# Tail assembly chaperone protein: a minibinder, mutation by mutation

The target is a tail assembly chaperone protein; the sequence shown may be one domain of it.

Target sequence: MDKKLLDALAAKAEQRKADKAKAKQFEVGGQMLDFVKIGHTAQLDAYEAFIEASGNVSTSLSIAAQVIYDCCPALQEPALHAALGITDPYDTVWALMSVREVNVLGQQIFAWLELLPEDENAKAEQDPAKN

Starting minibinder, the first incumbent: MSLEKFRGLSRREKRRIAEDYRDFVLAIIDPPEEEGSPEAAEEAREARRRLRRFARLVREADPELAEEIFGGR

In silico complex, binder last:
């Protein structure tokens, strides 16, 4: 087993261990922030809302932003809202992140909460340009 | 999820969503050993209710798929 393959497998195993933990760090606005898993009923609420929004990009991004906010205590700090001039708490996410960043982090959080199909990795490994 | 939106999905997408929903709920109902609290019991009851409601939705849209996923296979 070459070193590159060994390193990739070790990283995947560590990723899975981190994904099972109740807390994990993700990057928001250039800073690594702590994220804490919301309760299972709230996770179901988010999943159900997301599949209901299927086919509506704006609604799907709004749900992703809400999940990012709900899982991240630092974004919920009243001092941060005051410093940013925010009255709608979910605007905290949009003040710090682009649409692309919310989409990417939202997918990462959904994977961390185990809400995404496992076939996403297999699909990515089937690069159409590969021989 | 509304029945109309679910019916509009391909069968592959219907299967993936239904299996993922079932698997997520089963993890709540039968959680890792640290999930034996009264709060976990309440979450499990709510999750079972939601699973039954979702299974009815899938059964109405695709009875054969519902039997595969929720009928014990």
């Amino acid at each position: 087993m070459d070193k590159k393959l060994l390193d990739a497998l070790a990283a995947k195993a560590e990723q899975r261990k981190a994904d099972k933990a109740k807390a994990k760090q993700f990057e928001v606005g250039g800073q690594m922030l702590d994220f804490v898993k919301i309760g299972h009923t709230a996770q179901l609420d988010a999943y159900e809302a997301f599949i209901e929004a299927s086919g509506n990009v704006s609604t799907s991004l709004s749900i992703a932003a809400q999940v990012i906010y709900d899982c991240c205590p630092a974004l919920q700090e009243p001092a941060l809202h005051a410093a940013l001039g925010i009255t709608d708490p979910y605007d905290t996410v949009w003040a710090l992140m682009s649409v692309r960043e919310v989409n990417v982090l939202g997918q990462q959080i959904f994977a961390w909460l185990e809400l995404l199909p496992e076939d996403e990795n297999a699909k990515a490994e089937q690069d159409p340009a590969k021989n | 999820m509304s029945l109309e939106k679910f019916r509009g999905l391909s069968r592959r997408e219907k299967r993936r969503i239904a299996e993922d929903y079932r698997d997520f709920v089963l993890a709540i109902i039968d959680p890792p050993e640290e999930e034996g609290s009264p709060e976990a019991a309440e979450e499990a009851r709510e999750a079972r209710r939601r699973l039954r409601r979702f299974a009815r939705l899938v059964r109405e849209a695709d009875p054969e798929l519902a039997e595969e996923i929720f009928g014990g296979r």

The structures and binding outcomes described here all come from a structure prediction model; none was measured in a laboratory.

## I28W + R50S

Q: How is the predicted thermodynamic favourability of binding affected by I28W + R50S, one mutation in the binder's helix 2 and one in its helix 3?

A: It is predicted to go down, so the incumbent stays. In the incumbent, I28 packs on the target's H40, while R50 packs on L44 and forms salt bridges with the target's D45 and E48. The variant's placement is too uncertain to read new contacts from. Serine is short and uncharged, so it cannot replace those salt bridges, which may explain part of the drop. The bulkier W28 may also contribute; the pair does not separate them.

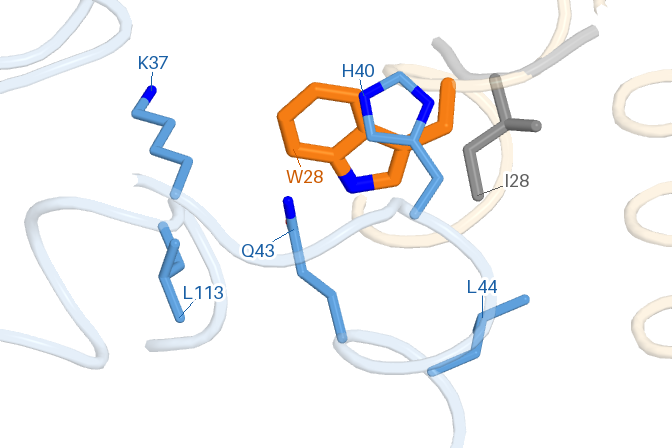
Close-up of I28W laid onto the earlier design's pose, with the old side chain gray, the new one orange and the target's K37, H40, Q43, L44 and L113 blue. In every panel, a dashed line is a polar contact in that particular model; some don't hold up in repeat predictions, and the text doesn't count them.

## K5S + V25F

Q: When you have a moment, I would like to know how the K5S + V25F variant, changed in helix 1 and helix 2, compares with the incumbent in predicted affinity for the target.

A: It is predicted to fall short of the incumbent, which is kept. Before the change, K5's side chain hydrogen-bonds to the backbone of the target's E52, and V25 packs on the target's L44. The model does not settle on a reliable pose for the variant, so the fate of both contacts is unknown. Serine is shorter than lysine and lacks its positive charge, a plausible handicap beside an acidic residue, but V25F could equally be at fault.

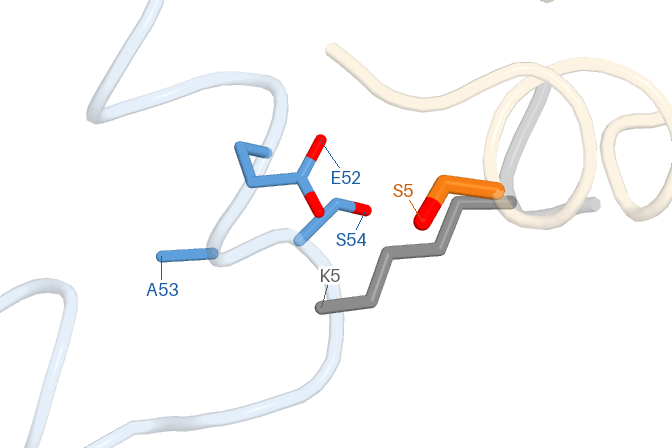
Close-up of K5S laid onto the earlier design's pose, with the target's E52, A53 and S54 drawn.

## S2A + Y21L

Q: Is the S2A + Y21L variant, with one mutation in the N-terminal loop and one in helix 2, predicted to be a stronger binder?

A: No, it is predicted to be a weaker binder, and the incumbent remains. There, S2's backbone hydrogen-bonds to the target's E52. Y21 packs on the target's L44, Y47 and E48 and also hydrogen-bonds to E48. The variant's own interface is not predicted clearly enough to compare. Leucine is greasy but has no hydroxyl, so it cannot make tyrosine's hydrogen bond, a likely cost. Alanine still has a backbone, though S2A's share of the loss remains untested.

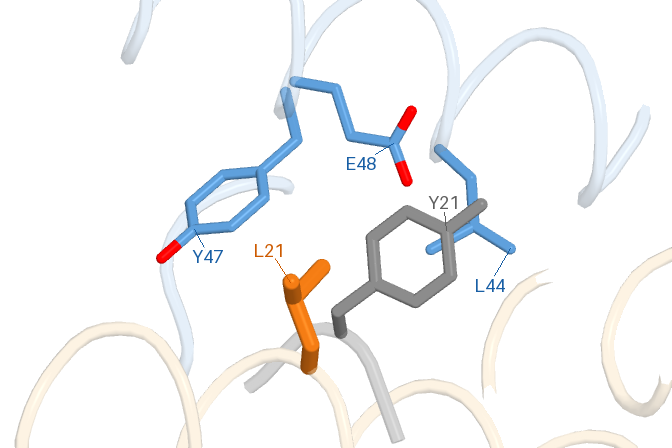
Close-up of Y21L, with the target's L44, Y47 and E48 drawn.

## R50A

Q: Would R50A, a single mutation in helix 3, leave the binder binding the target any differently from the incumbent, as far as the model can tell?

A: Yes, more weakly, by prediction, and R50 is retained. This arginine packs on the target's L44 and forms salt bridges with D45 and E48. No trustworthy pose emerges for the alanine variant, but alanine has no charge with which to answer two acidic residues. Losing that pairing is the likeliest reason for the decline, and here no second mutation clouds the picture.

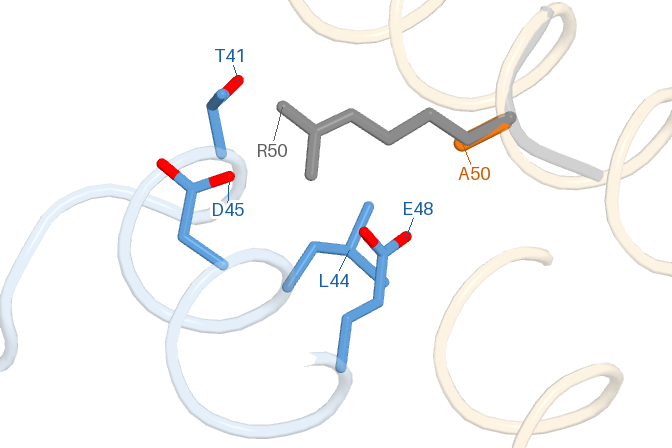
Close-up of R50A laid onto the earlier design's pose, with the target's T41, L44, D45 and E48 drawn.

## F24I + E34A

Q: Is F24I + E34A, a pair of mutations in helix 2, likely to be harmful to binding?

A: No, it is likely beneficial, with a large predicted gain, and the variant becomes the new incumbent. F24 packed on the target's Q43, L44 and L115; I24 packs on L44 and Y47. E34 gave up a salt bridge with the target's K22, and A34 touches nothing steadily. Elsewhere, D20 gains packing and a hydrogen bond at Y47, and A27 packs on H40, while E43 loses its contacts with H40. The smaller isoleucine may let the helix sit differently, but the two mutations' effects cannot be separated.

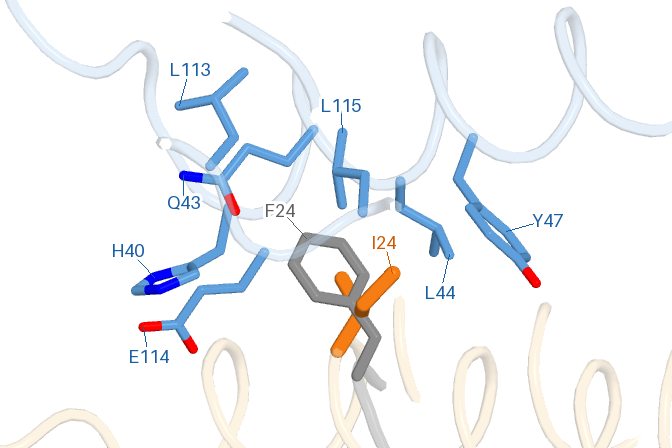
Close-up of F24I, with the target's H40, Q43, L44, Y47, L113, E114 and L115 drawn.

## I17T + P31E

Q: How is the predicted thermodynamic favourability of binding affected by I17T + P31E, both in helix 2?

A: It is predicted to go up, and this variant takes over as the incumbent. I17 packed on the target's I51, whereas T17 makes no lasting contact. P31 was idle; E31 packs on H40, though it sits near the target's E114, a like charge. The binder's pose also shifts: S2 now hydrogen-bonds to E52 through both backbone and side chain, and K5 packs on E52. M1's backbone bond to E52, R16's packing on P117 and D20's bond to Y47 disappear. The new contacts near E52 may outweigh those losses, but neither mutation can be credited alone.

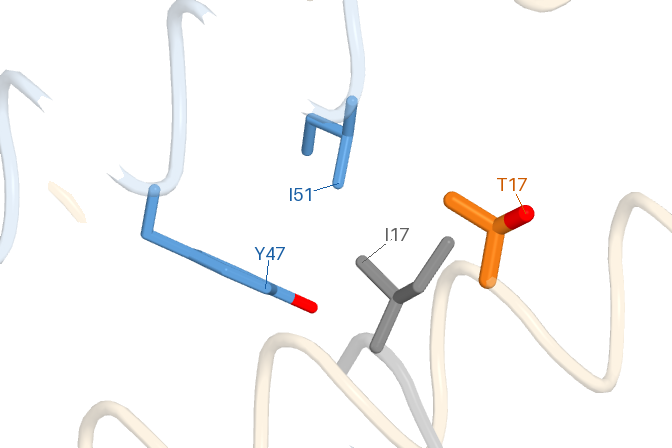
Close-up of I17T, with the target's Y47 and I51 drawn.

## E31Y + E43L

Q: When you have a moment, I would like to know how the E31Y + E43L variant, altered in helix 2 and helix 3, compares with the incumbent in predicted affinity.

A: It is predicted to fall short, and both glutamates stay. E31 had packed on the target's H40; Y31 finds no steady partner. E43 had packed on H40 and hydrogen-bonded to both its side chain and its backbone, while L43 only packs there. R16 also loses a salt bridge with the target's D119. Leucine cannot form hydrogen bonds through its side chain, which probably hurts, but the share owed to each mutation is unresolved.

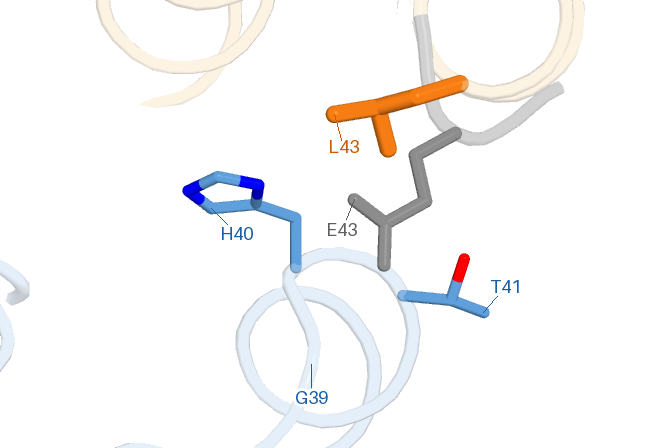
Close-up of E43L, with the target's G39, H40 and T41 drawn.

## D20G + F54M

Q: Is the D20G + F54M variant, with mutations in helix 2 and helix 3, predicted to be a stronger binder?

A: No, it is predicted to be a much weaker binder, so the incumbent is unchanged. D20 packs on the target's P117, and F54 has no steady target contact. Neither replacement can be placed with confidence. Glycine has no side chain to pack with and tends to loosen helices, which could matter here, but the contacts do not account for so large a fall.

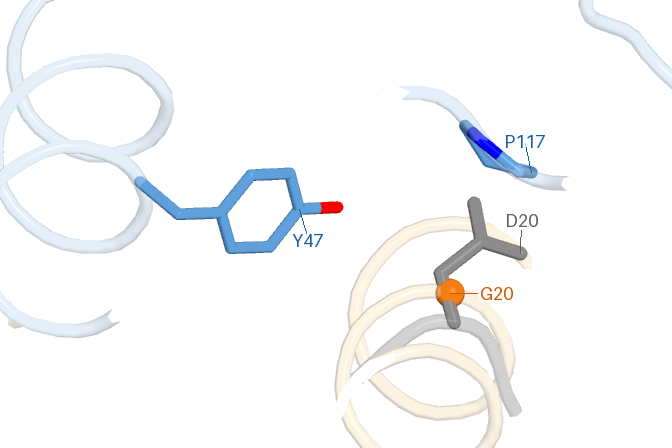
Close-up of D20G, with the target's Y47 and P117 drawn.

## P32L

Q: Would P32L, in helix 2, leave the binder binding the target any differently from the incumbent, according to the model?

A: Yes, more strongly, by prediction, and P32L is carried forward in a new incumbent. Proline and leucine both pack on the target's H40. R16 gains a salt bridge with the target's E120, while E43 loses its hydrogen bond to H40's side chain and its packing there. Leucine's flexible, greasy side chain may suit H40 better than proline's rigid ring, though the contact list does not prove it.

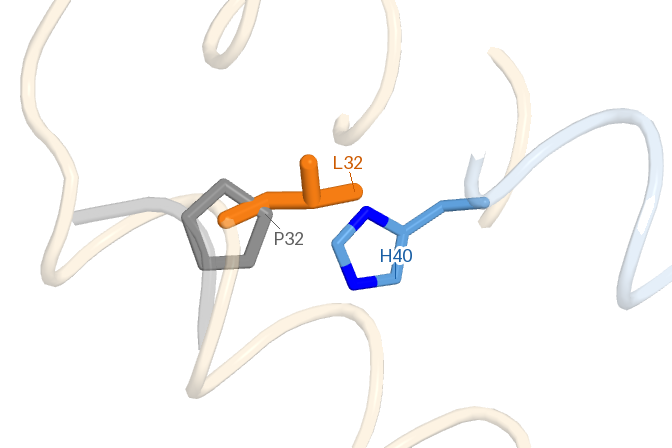
Close-up of P32L, with the target's H40 drawn.

## D20G + R45A

Q: Is D20G + R45A, in helix 2 and helix 3, likely to be harmful to binding?

A: No, it is likely neutral, and the incumbent stays. D20's packing on the target's P117 shrinks to a faint touch on Y47 and P117 from G20. R45 has no steady target contact before or after the change. R16's salt bridge with E120 also vanishes, yet the predicted outcome hardly moves, which suggests that neither that bridge nor D20's packing is essential in this incumbent.

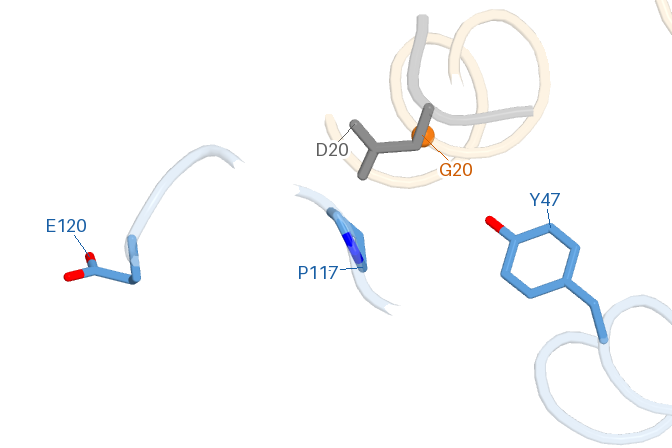
Close-up of D20G in the D20G + R45A variant, with the target's Y47, P117 and E120 drawn.

## I24N + I28V

Q: How is the predicted thermodynamic favourability of binding affected by I24N + I28V, both in helix 2?

A: It is predicted to go down, and both isoleucines are kept. I24 packs on the target's Y47 and L115; N24 still does, and adds a hydrogen bond to Y47. V28 keeps I28's packing on H40 and L44. R16's salt bridge with E120 is lost. Polar asparagine is a poorer match for a greasy contact, and valine fills less space than isoleucine, so either could contribute.

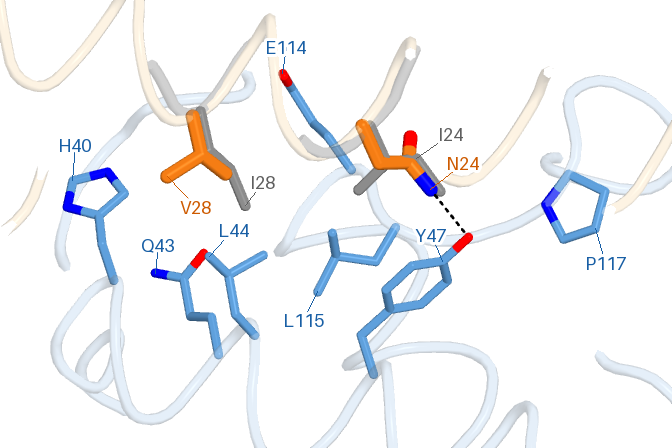
Close-up of I24N and I28V, with the target's H40, Q43, L44, Y47, E114, L115 and P117 drawn.

## D20G

Q: When you have a moment, I would like to know how the D20G variant, mutated in helix 2 alone, compares with the incumbent in predicted affinity for the target.

A: It is predicted to match the incumbent closely, so nothing is carried forward. D20's packing on the target's P117 again fades to slight contact with Y47 and P117, and R16's bridge to E120 goes. E43 gains a hydrogen bond to the backbone of the target's T41. Aspartate's side chain therefore seems dispensable here. The large fall seen with D20G + F54M arose in an earlier incumbent, before P32L, and remains unexplained.

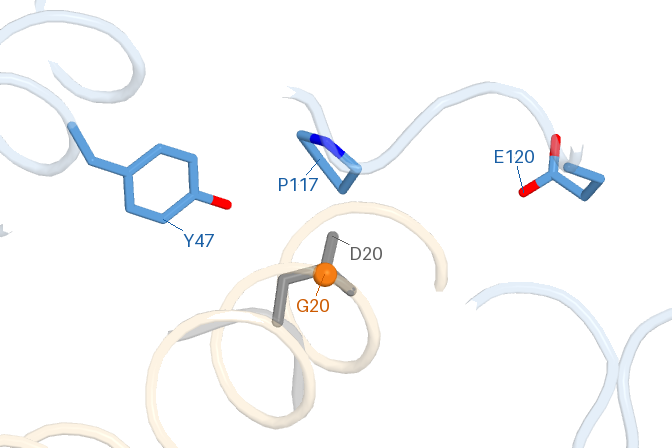
Close-up of D20G as a single mutation, with the target's Y47, P117 and E120 drawn.

## F54M + I69V

Q: Is the F54M + I69V variant, changed in helix 3 and helix 4, predicted to be a stronger binder?

A: No, it is predicted to bind about as well, and the incumbent holds. Neither position has a steady target contact before or after mutation. Both swaps keep a greasy side chain, which fits the small effect. R16's salt bridge with the target's E120 disappears, again without a clear predicted penalty.

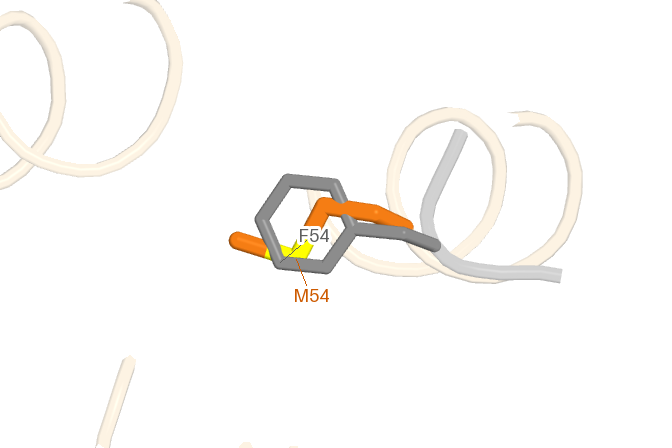
Close-up of F54M in the F54M + I69V variant, where no target residue is close enough to be drawn.

## A61V

Q: Would A61V, in helix 3, leave the binder binding the target any differently from the incumbent in the model's view?

A: No, essentially no differently, by prediction, and A61 stays. Neither alanine nor valine reaches the target steadily. The only listed change is the loss of R16's bridge to E120. A modest increase in greasy bulk away from the interface gives little reason to expect a shift.

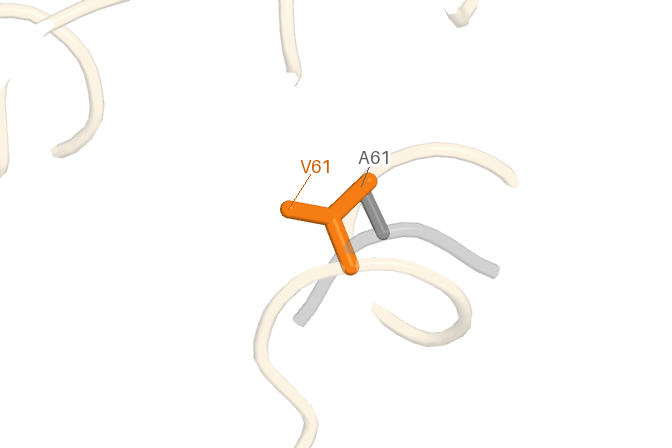
Close-up of A61V, where no target residue is close enough to be drawn.

## K5E

Q: Is K5E, in helix 1, likely to be harmful to binding?

A: Yes, it is likely harmful, with a large predicted loss, and K5 is retained. K5 packs on the target's E52 and S54, and its side chain hydrogen-bonds to the backbone of S54. E5 holds none of this. The neighbouring loop suffers too: M1 no longer packs on I51, and S2 loses both hydrogen bonds to E52. Reversing the charge puts glutamate near the acidic E52, and repulsion is the probable cause.

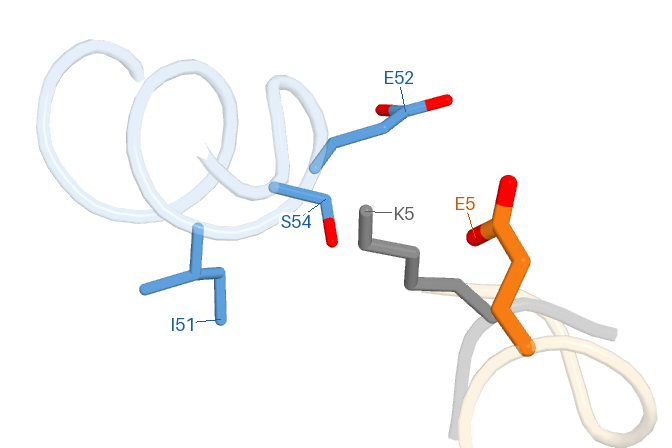
Close-up of K5E, with the target's I51, E52 and S54 drawn.

## I24M

Q: How is the predicted thermodynamic favourability of binding affected by I24M, a single mutation in helix 2?

A: It is predicted to go down, so isoleucine keeps its place. Both I24 and M24 pack on the target's Y47 and L115, so the listed contacts do not explain the drop. Methionine is greasy but longer and more flexible, and may fit less neatly. Greasiness alone evidently does not satisfy the model at this position.

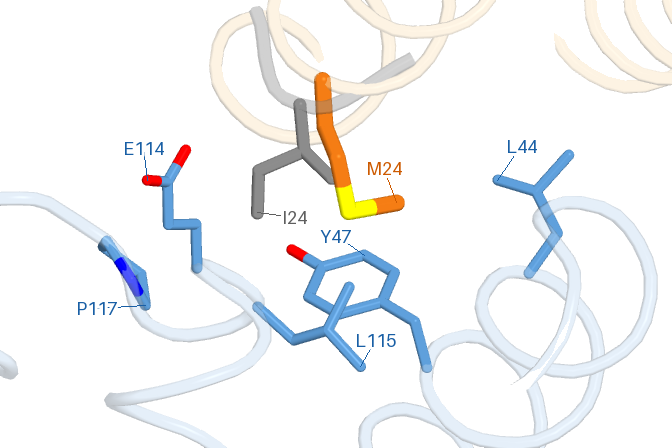
Close-up of I24M, with the target's L44, Y47, E114, L115 and P117 drawn.

## K14R + D20G

Q: When you have a moment, I would like to know how the K14R + D20G variant, with both mutations in helix 2, compares with the incumbent in predicted affinity.

A: It is predicted to match the incumbent closely, and the incumbent is kept. K14 and R14 both lack steady target contact, and the swap preserves positive charge. G20 only grazes the target's Y47 and P117. Y21's backbone gains a hydrogen bond to Y47 while R16 loses its bridge to E120, changes that leave little net predicted effect.

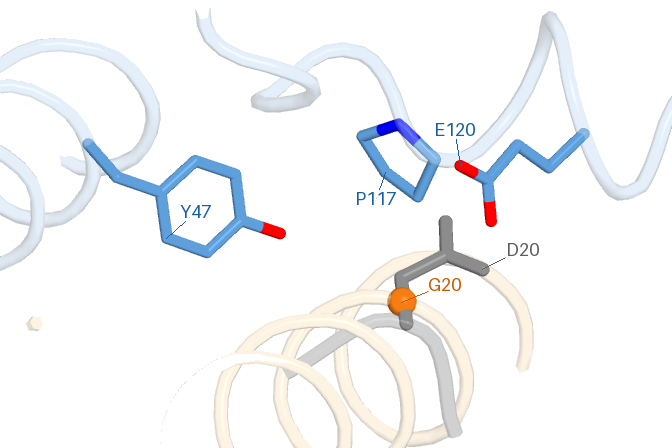
Close-up of D20G in the K14R + D20G variant, with the target's Y47, P117 and E120 drawn.

## F54M

Q: Is the F54M variant, mutated in helix 3 alone, predicted to be a stronger binder?

A: No, it is predicted to bind about as well, and the incumbent is not replaced. F54 makes no steady target contact, and M54 just grazes the target's I51. One greasy side chain replaces another at the margin of the interface, so a small effect is unsurprising.

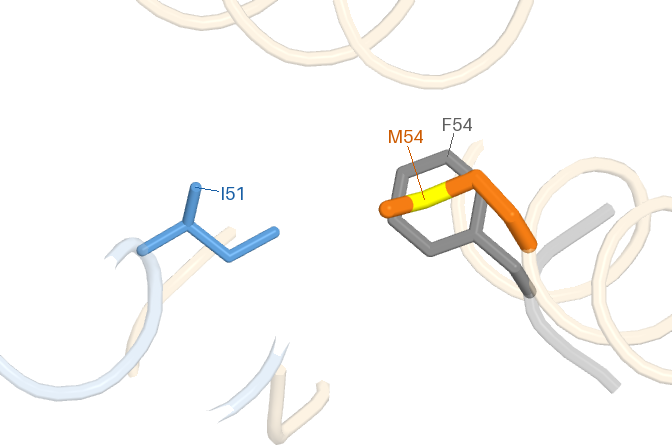
Close-up of F54M as a single mutation, with the target's I51 drawn.

## The final design

The best design overall is the incumbent established by P32L. It carries F24I, E34A, I17T, P31E and P32L, and is predicted to bind far better than the starting design.

Final binder sequence: MSLEKFRGLSRREKRRTAEDYRDIVLAIIDELEAEGSPEAAEEAREARRRLRRFARLVREADPELAEEIFGGR

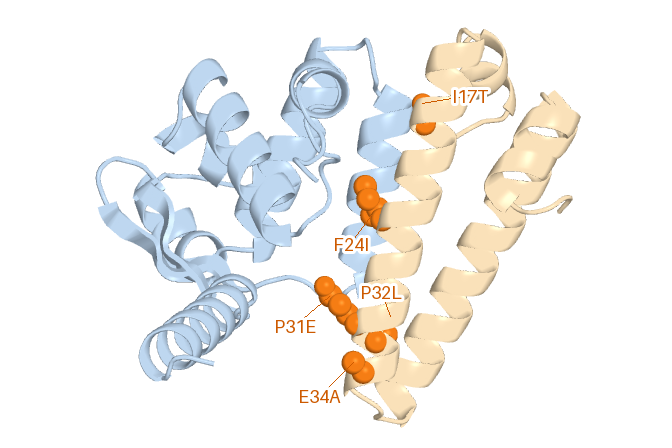
The whole final complex, with the target pale blue, the binder pale orange and the side chains that differ from the start shown as orange spheres.

## What this target wants from a binder

The predictions favor a positive charge at two binder positions. R50 answers the target's D45 and E48, and removing it alone is predicted to weaken binding. K5 sits by E52 and S54; a negative charge there is predicted to be very costly, and serine also fared worse, though alongside V25F.

Along helix 2, they favor isoleucine at 24, against the target's Y47 and L115. Methionine is predicted to be worse, as is asparagine when paired with I28V. Leucine at 32 is favored over proline against H40. Keeping I28 on H40 and L44, and Y21 on Y47 and E48, is the cautious choice, since changes at both were tried only in pairs. Y21 offers an aromatic ring and a hydrogen bond together.

At the N-terminus, M1 packs on I51 and S2 hydrogen-bonds to E52, contacts worth preserving even though their separate value is untested. E31 accompanied a gain, but its own contribution is unknown.

Positions 14, 45, 54, 61 and 69 look tolerant of the mild changes tried. D20 is dispensable in the final design, though not clearly so in earlier ones, and R16's bridge to E120 appears optional. Above all, the predictions advise against placing acid beside E52, stripping charge from position 50, or assuming that any greasy side chain will do at position 24.